Engineer: The target is the ThiamineS protein from Methanosarcinales: MDMNRKNDITVDVKIVPDDNSEQSVNIEKGATYEDLLKKLDINEESVIVLNDGNATPIDGVIESGKIQVLKITSGG

The starting nanobody, numbered sequentially along the chain, is: EVQLVESGGGLVQAGGSLRLFCAASGFTFSGAATAWLRQAPGKRREWVALIGKGGEPQYADSVKDRFTISRDNAKNTVSLQMNSLKPEDTAIYFCARLDFDEPPLWGQGTQVTVSS

Computed backbone of the complex, before any changes:
Amino acid sequence: MDMNRKNDITVDVKIVPDDNSEQSVNIEKGATYEDLLKKLDINEESVIVLNDGNATPIDGVIESGKIQVLKITSGG
Amino acid sequence: EVQLVESGGGLVQAGGSLRLFCAASGFTFSGAATAWLRQAPGKRREWVALIGKGGEPQYADSVKDRFTISRDNAKNTVSLQMNSLKPEDTAIYFCARLDFDEPPLWGQGTQVTVSS
Repeated sequence: MDMNRKNDITVDVKIVPDDNSEQSVNIEKGATYEDLLKKLDINEESVIVLNDGNATPIDGVIESGKIQVLKITSGG
Repeated sequence: EVQLVESGGGLVQAGGSLRLFCAASGFTFSGAATAWLRQAPGKRREWVALIGKGGEPQYADSVKDRFTISRDNAKNTVSLQMNSLKPEDTAIYFCARLDFDEPPLWGQGTQVTVSS
């Protein structure tokens, strides 16, 4: 059960290409994708963020709950 | 059944070009983002290029300006044009469907070998 304040949103996040990486994250309304990456302890310089299947700038405000984080240089 | 099949790999000299294809059966590319990943021996799979659901491309810095991803919705294929190939581009290349509501899907991969 999500016990968030009414000013929070819950977003569903997958980390690609990792298998079984789906998680729900509670974050305040008006947060950016950069804020989300920081909360997940992910280096924003090494990823592409997809919002609903489309790439988005990390300084954009989060408006939907289906987010994929694609690691550009992991393991390299 | 739902499948992705990669093709177009082979042996090429440095500076050469190859075009990879990704064919889908059981679903359409127009409904999801599609990516190319690659895996060199002894390394983790890494991101190469992406075409978003809306058709906007993105590239890893290491391939930017050398590789071009495109989608042909009529043929239900995604392709990767690889120019100015380098030995460090040697890897198995996989295409992958990135639909949040479905498990990740990729094929067997196609080998690209770039000789110096």

All structures and outcomes here are computed predictions, not measurements.

In the first trial, does Phe100Ala in the binder's CDR3 weaken the interaction with the target?

Analyst: Yes, it is predicted to weaken it. Phe100 packs against the target's Asp12, Val13, Lys14, Glu22, Lys66, Ile67 and Gln68, and its backbone hydrogen-bonds to Lys14. With alanine, no reliable binding pose emerges. A methyl group probably cannot fill the ring's space.

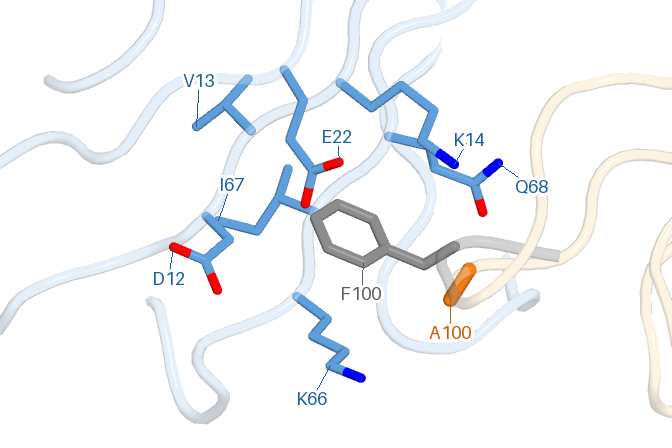
Phe100Ala near target Val13, Lys14, Ile67 and Gln68, with the old side chain gray, the new one orange and target residues blue. In every panel, a dashed line is a polar contact in that particular model; the discussion ignores those that don't recur across predictions.

Engineer: Does Leu98Ile, also in CDR3, tend to improve or spoil binding?

Analyst: Neither, as modelled. Leucine packs on target Leu70 and makes a backbone hydrogen bond to Gln68. Isoleucine rests against target Val16 and Leu50 instead, while binder Ala33 loses contact with target Gly53. It looks like an even trade.

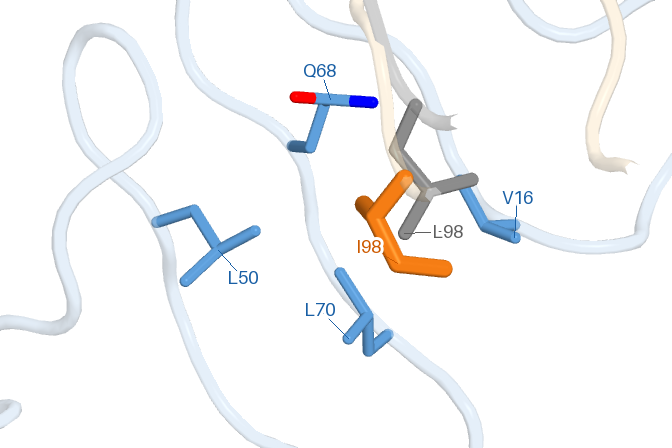
Leu98Ile with target Val16, Leu50, Gln68 and Leu70.

Engineer: Is Asp101Glu, in the same loop, harmful or helpful to the complex?

Analyst: Roughly neutral in the prediction. Both acids form a salt bridge with target Lys66. The longer glutamate also packs against that lysine, to no clear benefit.

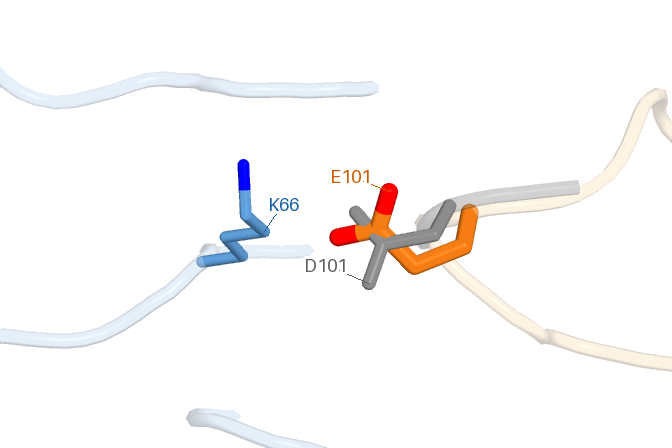
Asp101Glu with target Lys66.

Engineer: Does Phe100Met weaken the interaction?

Analyst: Yes, the computed interaction is weaker, and the binder has no dependable pose. Methionine is hydrophobic and fairly large, but its flexible chain apparently cannot replace a flat, rigid ring against the target's strands.

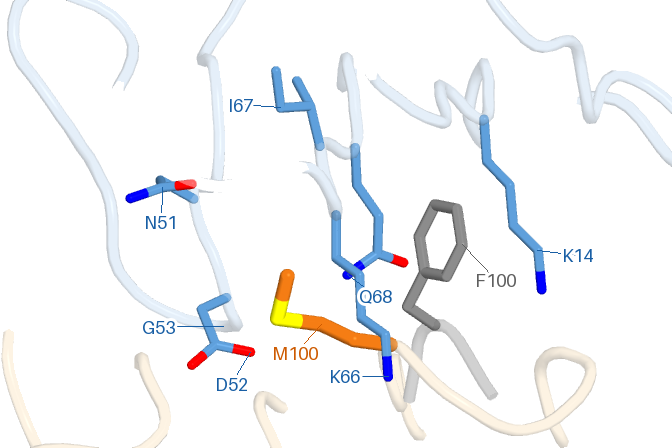
Phe100Met, laid onto the earlier design's pose, near target Lys14, Lys66, Ile67 and Gln68.

Engineer: What does Ala33Leu in CDR1 do to binding?

Analyst: It is predicted to spoil it. Alanine sits against target Gly53, and with leucine the complex cannot be modelled with confidence. There may be too little room for a larger side chain beside that loop.

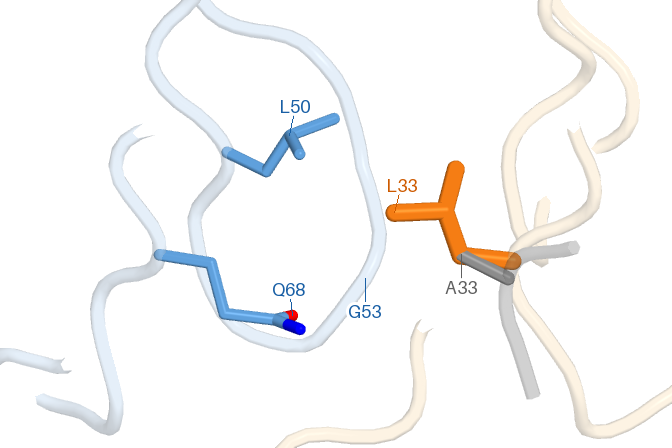
Ala33Leu with target Leu50, Gly53 and Gln68.

Engineer: Is Glu102Gln in CDR3 harmful or helpful?

Analyst: Neither, by prediction. The hydrogen bond to target Lys14 comes from the binder's backbone, so it survives the loss of charge. Binder Pro104 also picks up contact with target Val16, without noticeable gain.

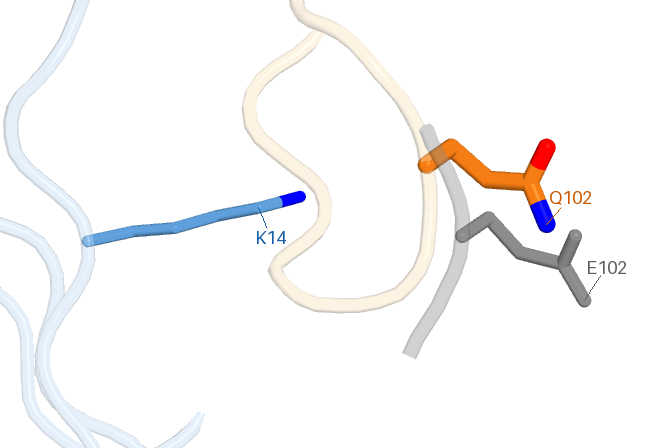
Glu102Gln with target Lys14.

Engineer: Does Leu50Ile in CDR2 weaken the interaction?

Analyst: No, the modelled interaction is essentially unaffected. The binder's leucine packs on the target's own Leu50. Isoleucine keeps that contact and reaches target Ile48 too, so either shape seems to suit this hydrophobic surface.

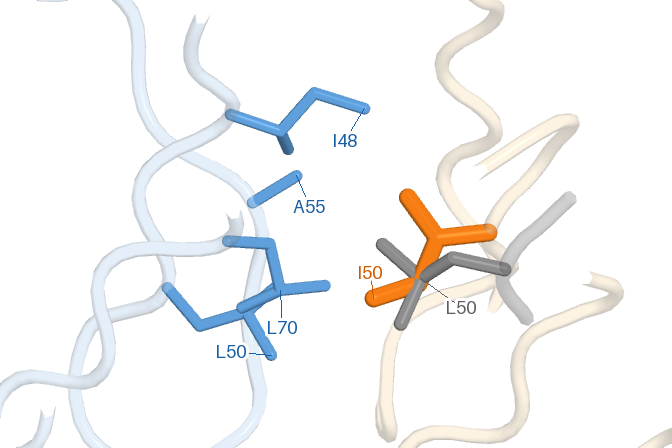
Leu50Ile with target Ile48, Leu50, Ala55 and Leu70.

Engineer: Does Asp99Glu in CDR3 improve binding or spoil it?

Analyst: It seems to do neither in the prediction. Both acids only graze target Lys14 and Gln68, and the charge is preserved. Binder Pro104 again gains contact with target Val16. None of the edits up to here is kept.

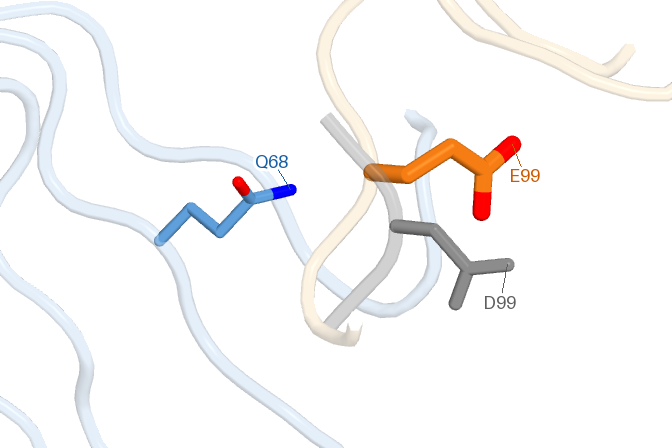
Asp99Glu with target Gln68.

Engineer: Is Gly54Asn in CDR2 harmful or helpful?

Analyst: Helpful, by a large predicted margin. Glycine offers only a backbone hydrogen bond to the target's Asn54. Asparagine keeps that bond and packs its side chain against the same residue, while binder Pro104 gains contact with target Pro17. The added surface against a polar loop may explain the gain. This becomes the best design so far.

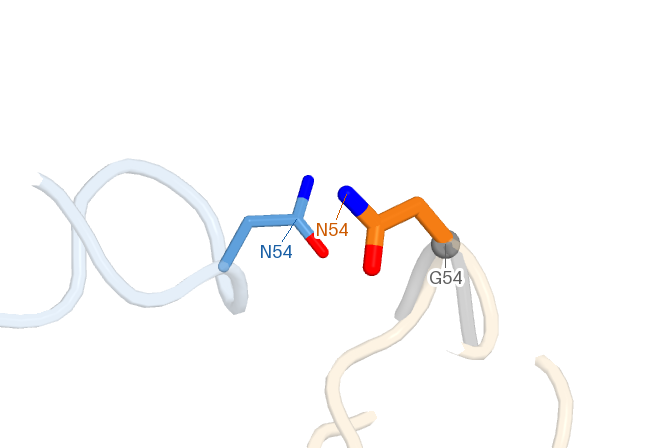
Gly54Asn with the target's Asn54.

Engineer: On that design, does Glu102Ser weaken the interaction?

Analyst: No, it is predicted to stay about the same. Here Glu102 only brushes target Lys14, as does serine, so the side chain seems to contribute little. The edit is not kept.

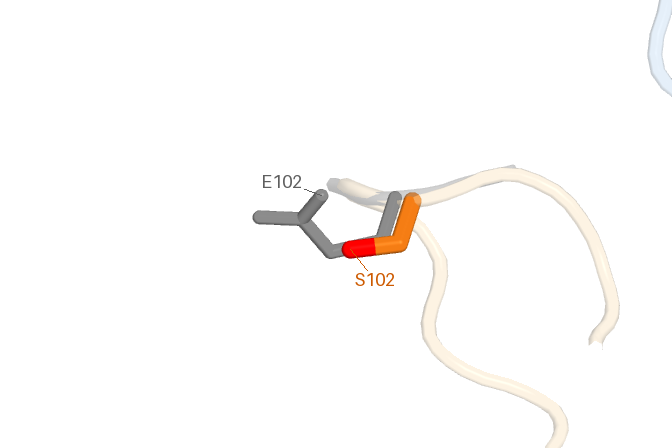
Glu102Ser, with no target residue close enough to be drawn.

Engineer: Does Leu98Tyr tend to improve or spoil binding?

Analyst: It tends to spoil predicted binding. In the best design so far, Leu98 packs on target Val16, Leu50 and Leu70 and has its backbone hydrogen bond to Gln68. Tyrosine retains only Val16 and Leu70. Binder Trp47 loses target Leu70, and binder Pro104 shifts from target Pro17 to Val16. The ring is probably too bulky for a spot that accepts leucine or isoleucine.

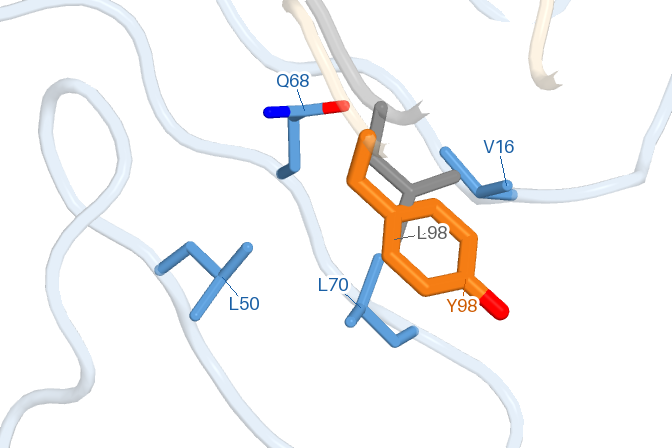
Leu98Tyr with target Val16, Leu50, Gln68 and Leu70.

Engineer: Is Asp99Asn harmful or helpful?

Analyst: Very harmful, according to the prediction. Aspartate lightly touches target Gln68, and asparagine lightly touches Gln68 and Lys14, which explains little. Elsewhere, binder Leu98 loses target Val16 and binder Pro104 loses target Pro17. Since glutamate is tolerated in the starting design, the negative charge may matter, perhaps for the shape of CDR3 or for attraction to the target's lysines.

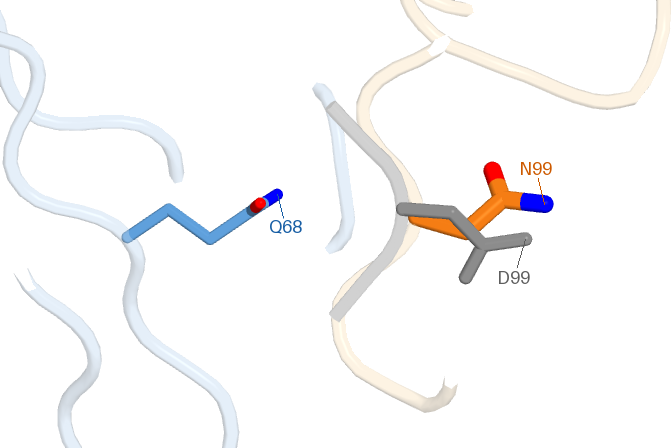
Asp99Asn with target Gln68.

Engineer: Does Phe100Trp weaken the interaction?

Analyst: Yes, the modelled interaction is far weaker. Tryptophan keeps phenylalanine's contacts and adds target Glu22, which phenylalanine does not reach in this design. However, binder Leu98 loses both its packing on target Val16 and its hydrogen bond to Gln68. The larger ring may fit only by displacing the neighbouring part of the loop.

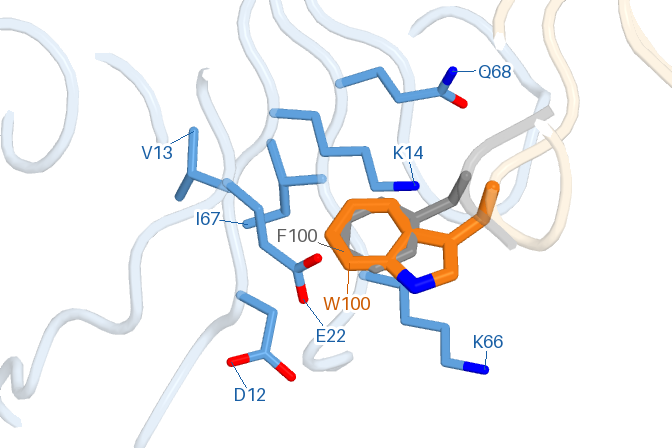
Phe100Trp with target Asp12, Val13, Lys14, Glu22, Lys66, Ile67 and Gln68.

Engineer: Does Phe29Ala in CDR1 improve or spoil binding?

Analyst: It improves predicted binding. Neither residue makes lasting contact with the target, so the contacts do not explain the result. An indirect effect on the shape of CDR1 is possible. The best design so far now carries Phe29Ala/Gly54Asn.

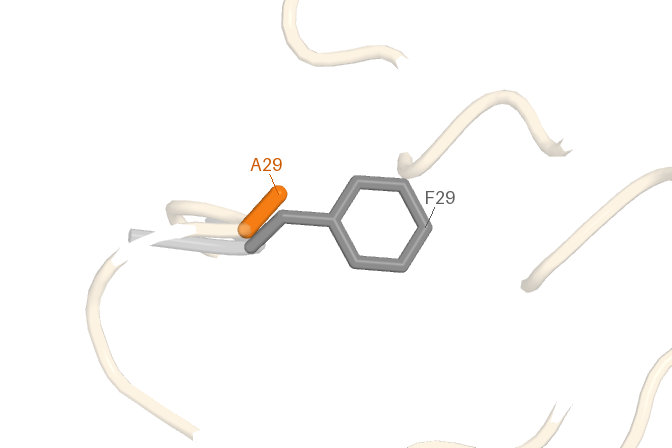
Phe29Ala, with no target residue near enough to be shown.

Engineer: With those edits in place, is Glu102Ser harmful or helpful?

Analyst: Again roughly neutral, as computed. Glutamate skims target Lys14 and Asn20, and serine skims only Lys14. So marginal a contact seems to cost little when lost. Glu102 stays.

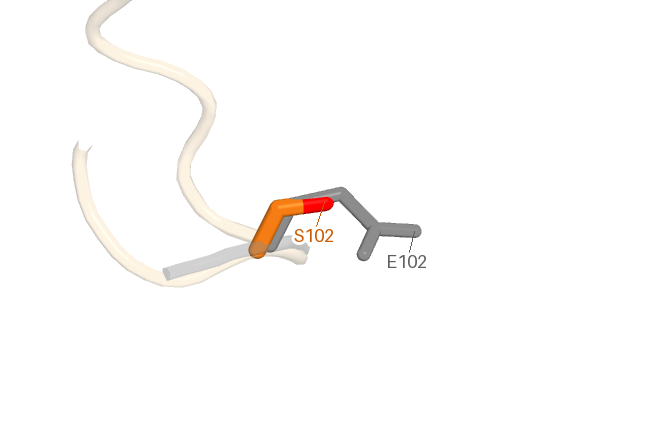
Glu102Ser in the design carrying Phe29Ala/Gly54Asn, with no target residue close enough to be drawn.

Engineer: Does Lys53Thr in CDR2 weaken the interaction?

Analyst: No, the predicted interaction is essentially unchanged. Lysine packs on target Gly53 and uses its backbone to hydrogen-bond with target Gly53 and Asn54, and threonine does the same. The side chains of binder Thr53 and Asn54 also gain hydrogen bonds to target Asn54. These may bring little because such polar groups can bond with water just as well. Lys53 stays.

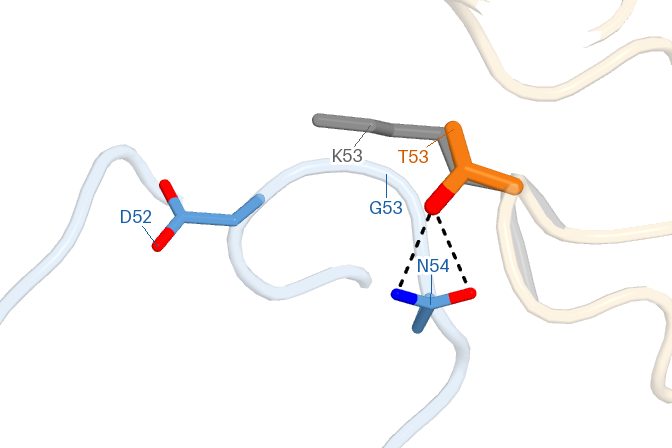
Lys53Thr with target Asp52, Gly53 and Asn54.

Engineer: What about Gly52Asp, next door in CDR2?

Analyst: It is expected to spoil binding. Glycine scarcely meets target Gly53 and Asn54, whereas aspartate packs on Asn54 and hydrogen-bonds to the backbone of target Ala55.

The surroundings rearrange, though. Binder Lys53 gains a hydrogen bond to the backbone of target Asp52, and binder Asn54 swaps its packing on target Asn54 for a hydrogen bond. Binder Ala33 moves from target Gly53 to Leu50, and binder Arg45 loses its salt bridge with target Asp18. Making room for the side chain seems to cost more than the new bonds return.

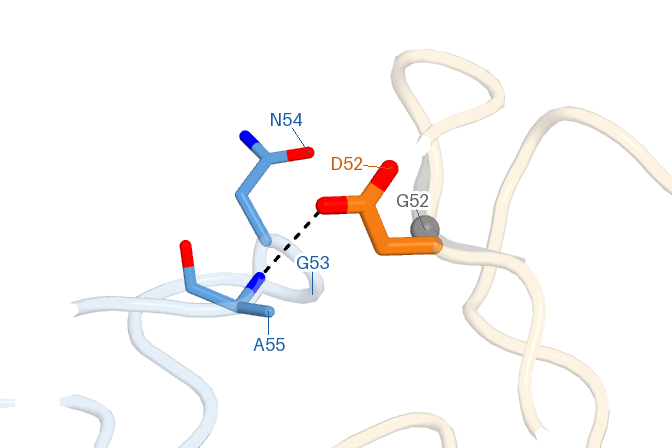
Gly52Asp with target Gly53, Asn54 and Ala55.

Engineer: Is Pro104Val in CDR3 harmful or helpful?

Analyst: Helpful, in the prediction. Proline in this design is only in glancing contact with target Pro17 and Asn20. Valine packs on target Val16 and Pro17 and makes a backbone hydrogen bond to Asn20. Its branched side chain suits those nonpolar residues, and replacing proline frees a backbone NH and relaxes the loop, any of which could contribute. Pro104Val joins the best design so far.

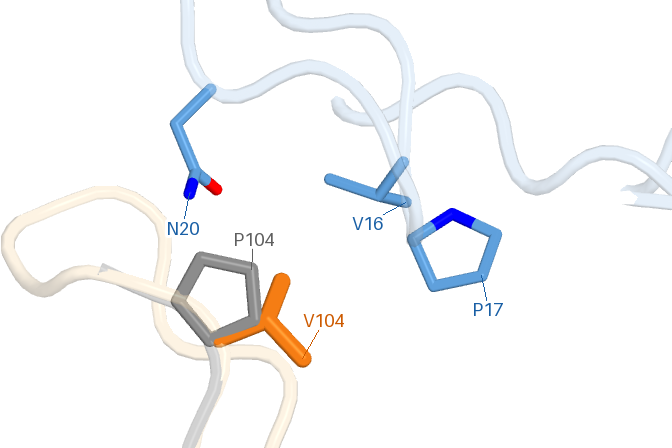
Pro104Val with target Val16, Pro17 and Asn20.

Engineer: Does Gly52His weaken the interaction?

Analyst: Yes, the predicted loss is large. Where glycine hardly touches the target, histidine packs on its Asn54 and Ala55 and hydrogen-bonds to the Ala55 backbone. Binder Lys53 gains a hydrogen bond to the backbone of target Asp52, but binder Gln58 loses its packing on Ala55. Aspartate and histidine both add contacts here and both fare worse, which suggests that CDR2 needs glycine's small size or backbone freedom.

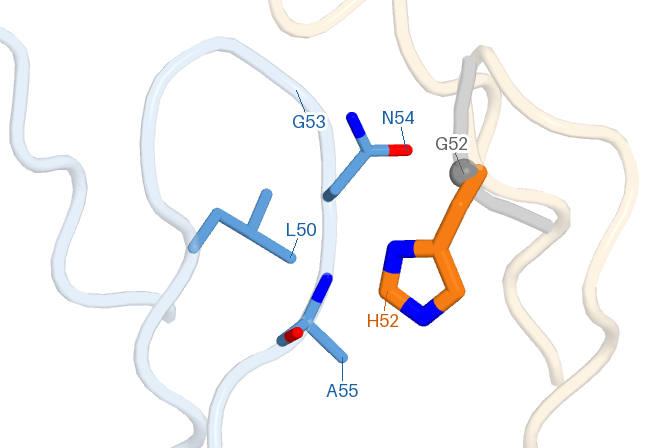
Gly52His with target Leu50, Gly53, Asn54 and Ala55.

Engineer: Which design comes out best overall?

Analyst: The one carrying Phe29Ala/Gly54Asn/Pro104Val. It has a confidently modelled interface and is predicted to bind far better than the start. Its sequence is: EVQLVESGGGLVQAGGSLRLFCAASGFTASGAATAWLRQAPGKRREWVALIGKNGEPQYADSVKDRFTISRDNAKNTVSLQMNSLKPEDTAIYFCARLDFDEPVLWGQGTQVTVSS

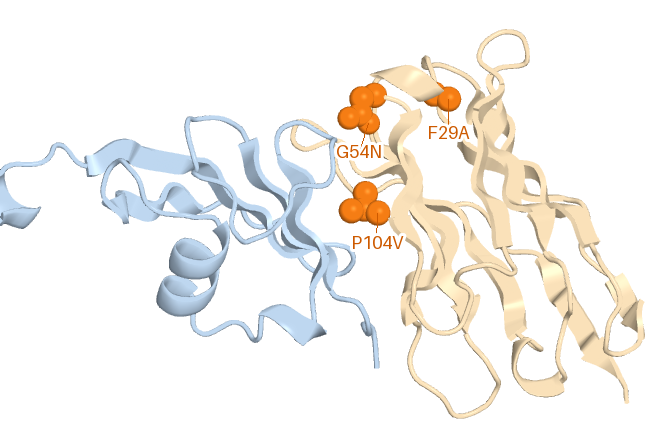
The whole final complex, with the target pale blue, the binder pale orange and the side chains that differ from the start as orange spheres.

Engineer: So what does this target want from a binder?

Analyst: The predictions favor a CDR3 that fits closely against the target's strands. Binder position 100 prefers phenylalanine over alanine, methionine or tryptophan. Position 98 suits a medium aliphatic side chain facing target Val16, Leu50 and Leu70, and position 104 favors valine against target Val16 and Pro17. Either acid serves at binder 99 and at 101, which pairs with target Lys66, while 102 accepts glutamate, glutamine or serine.

Around the target's Gly53 and Asn54, the predictions favor a binder with alanine at 33, glycine at 52 and asparagine at 54. Binder 53 takes lysine or threonine, and 50 takes leucine or isoleucine. Alanine at 29 helps without a clear contact. The framework also takes part, though no trial edits it: Trp47 covers target Ile48, Leu70 and Ile72, Trp106 rests on target Pro17, and Arg45 pairs with target Asp18.

The predictions argue against extra bulk at binder positions 33, 52, 98 and 100, and against removing the charge at 99. New contacts at an edited residue are no guarantee of a gain, especially when its neighbours lose theirs.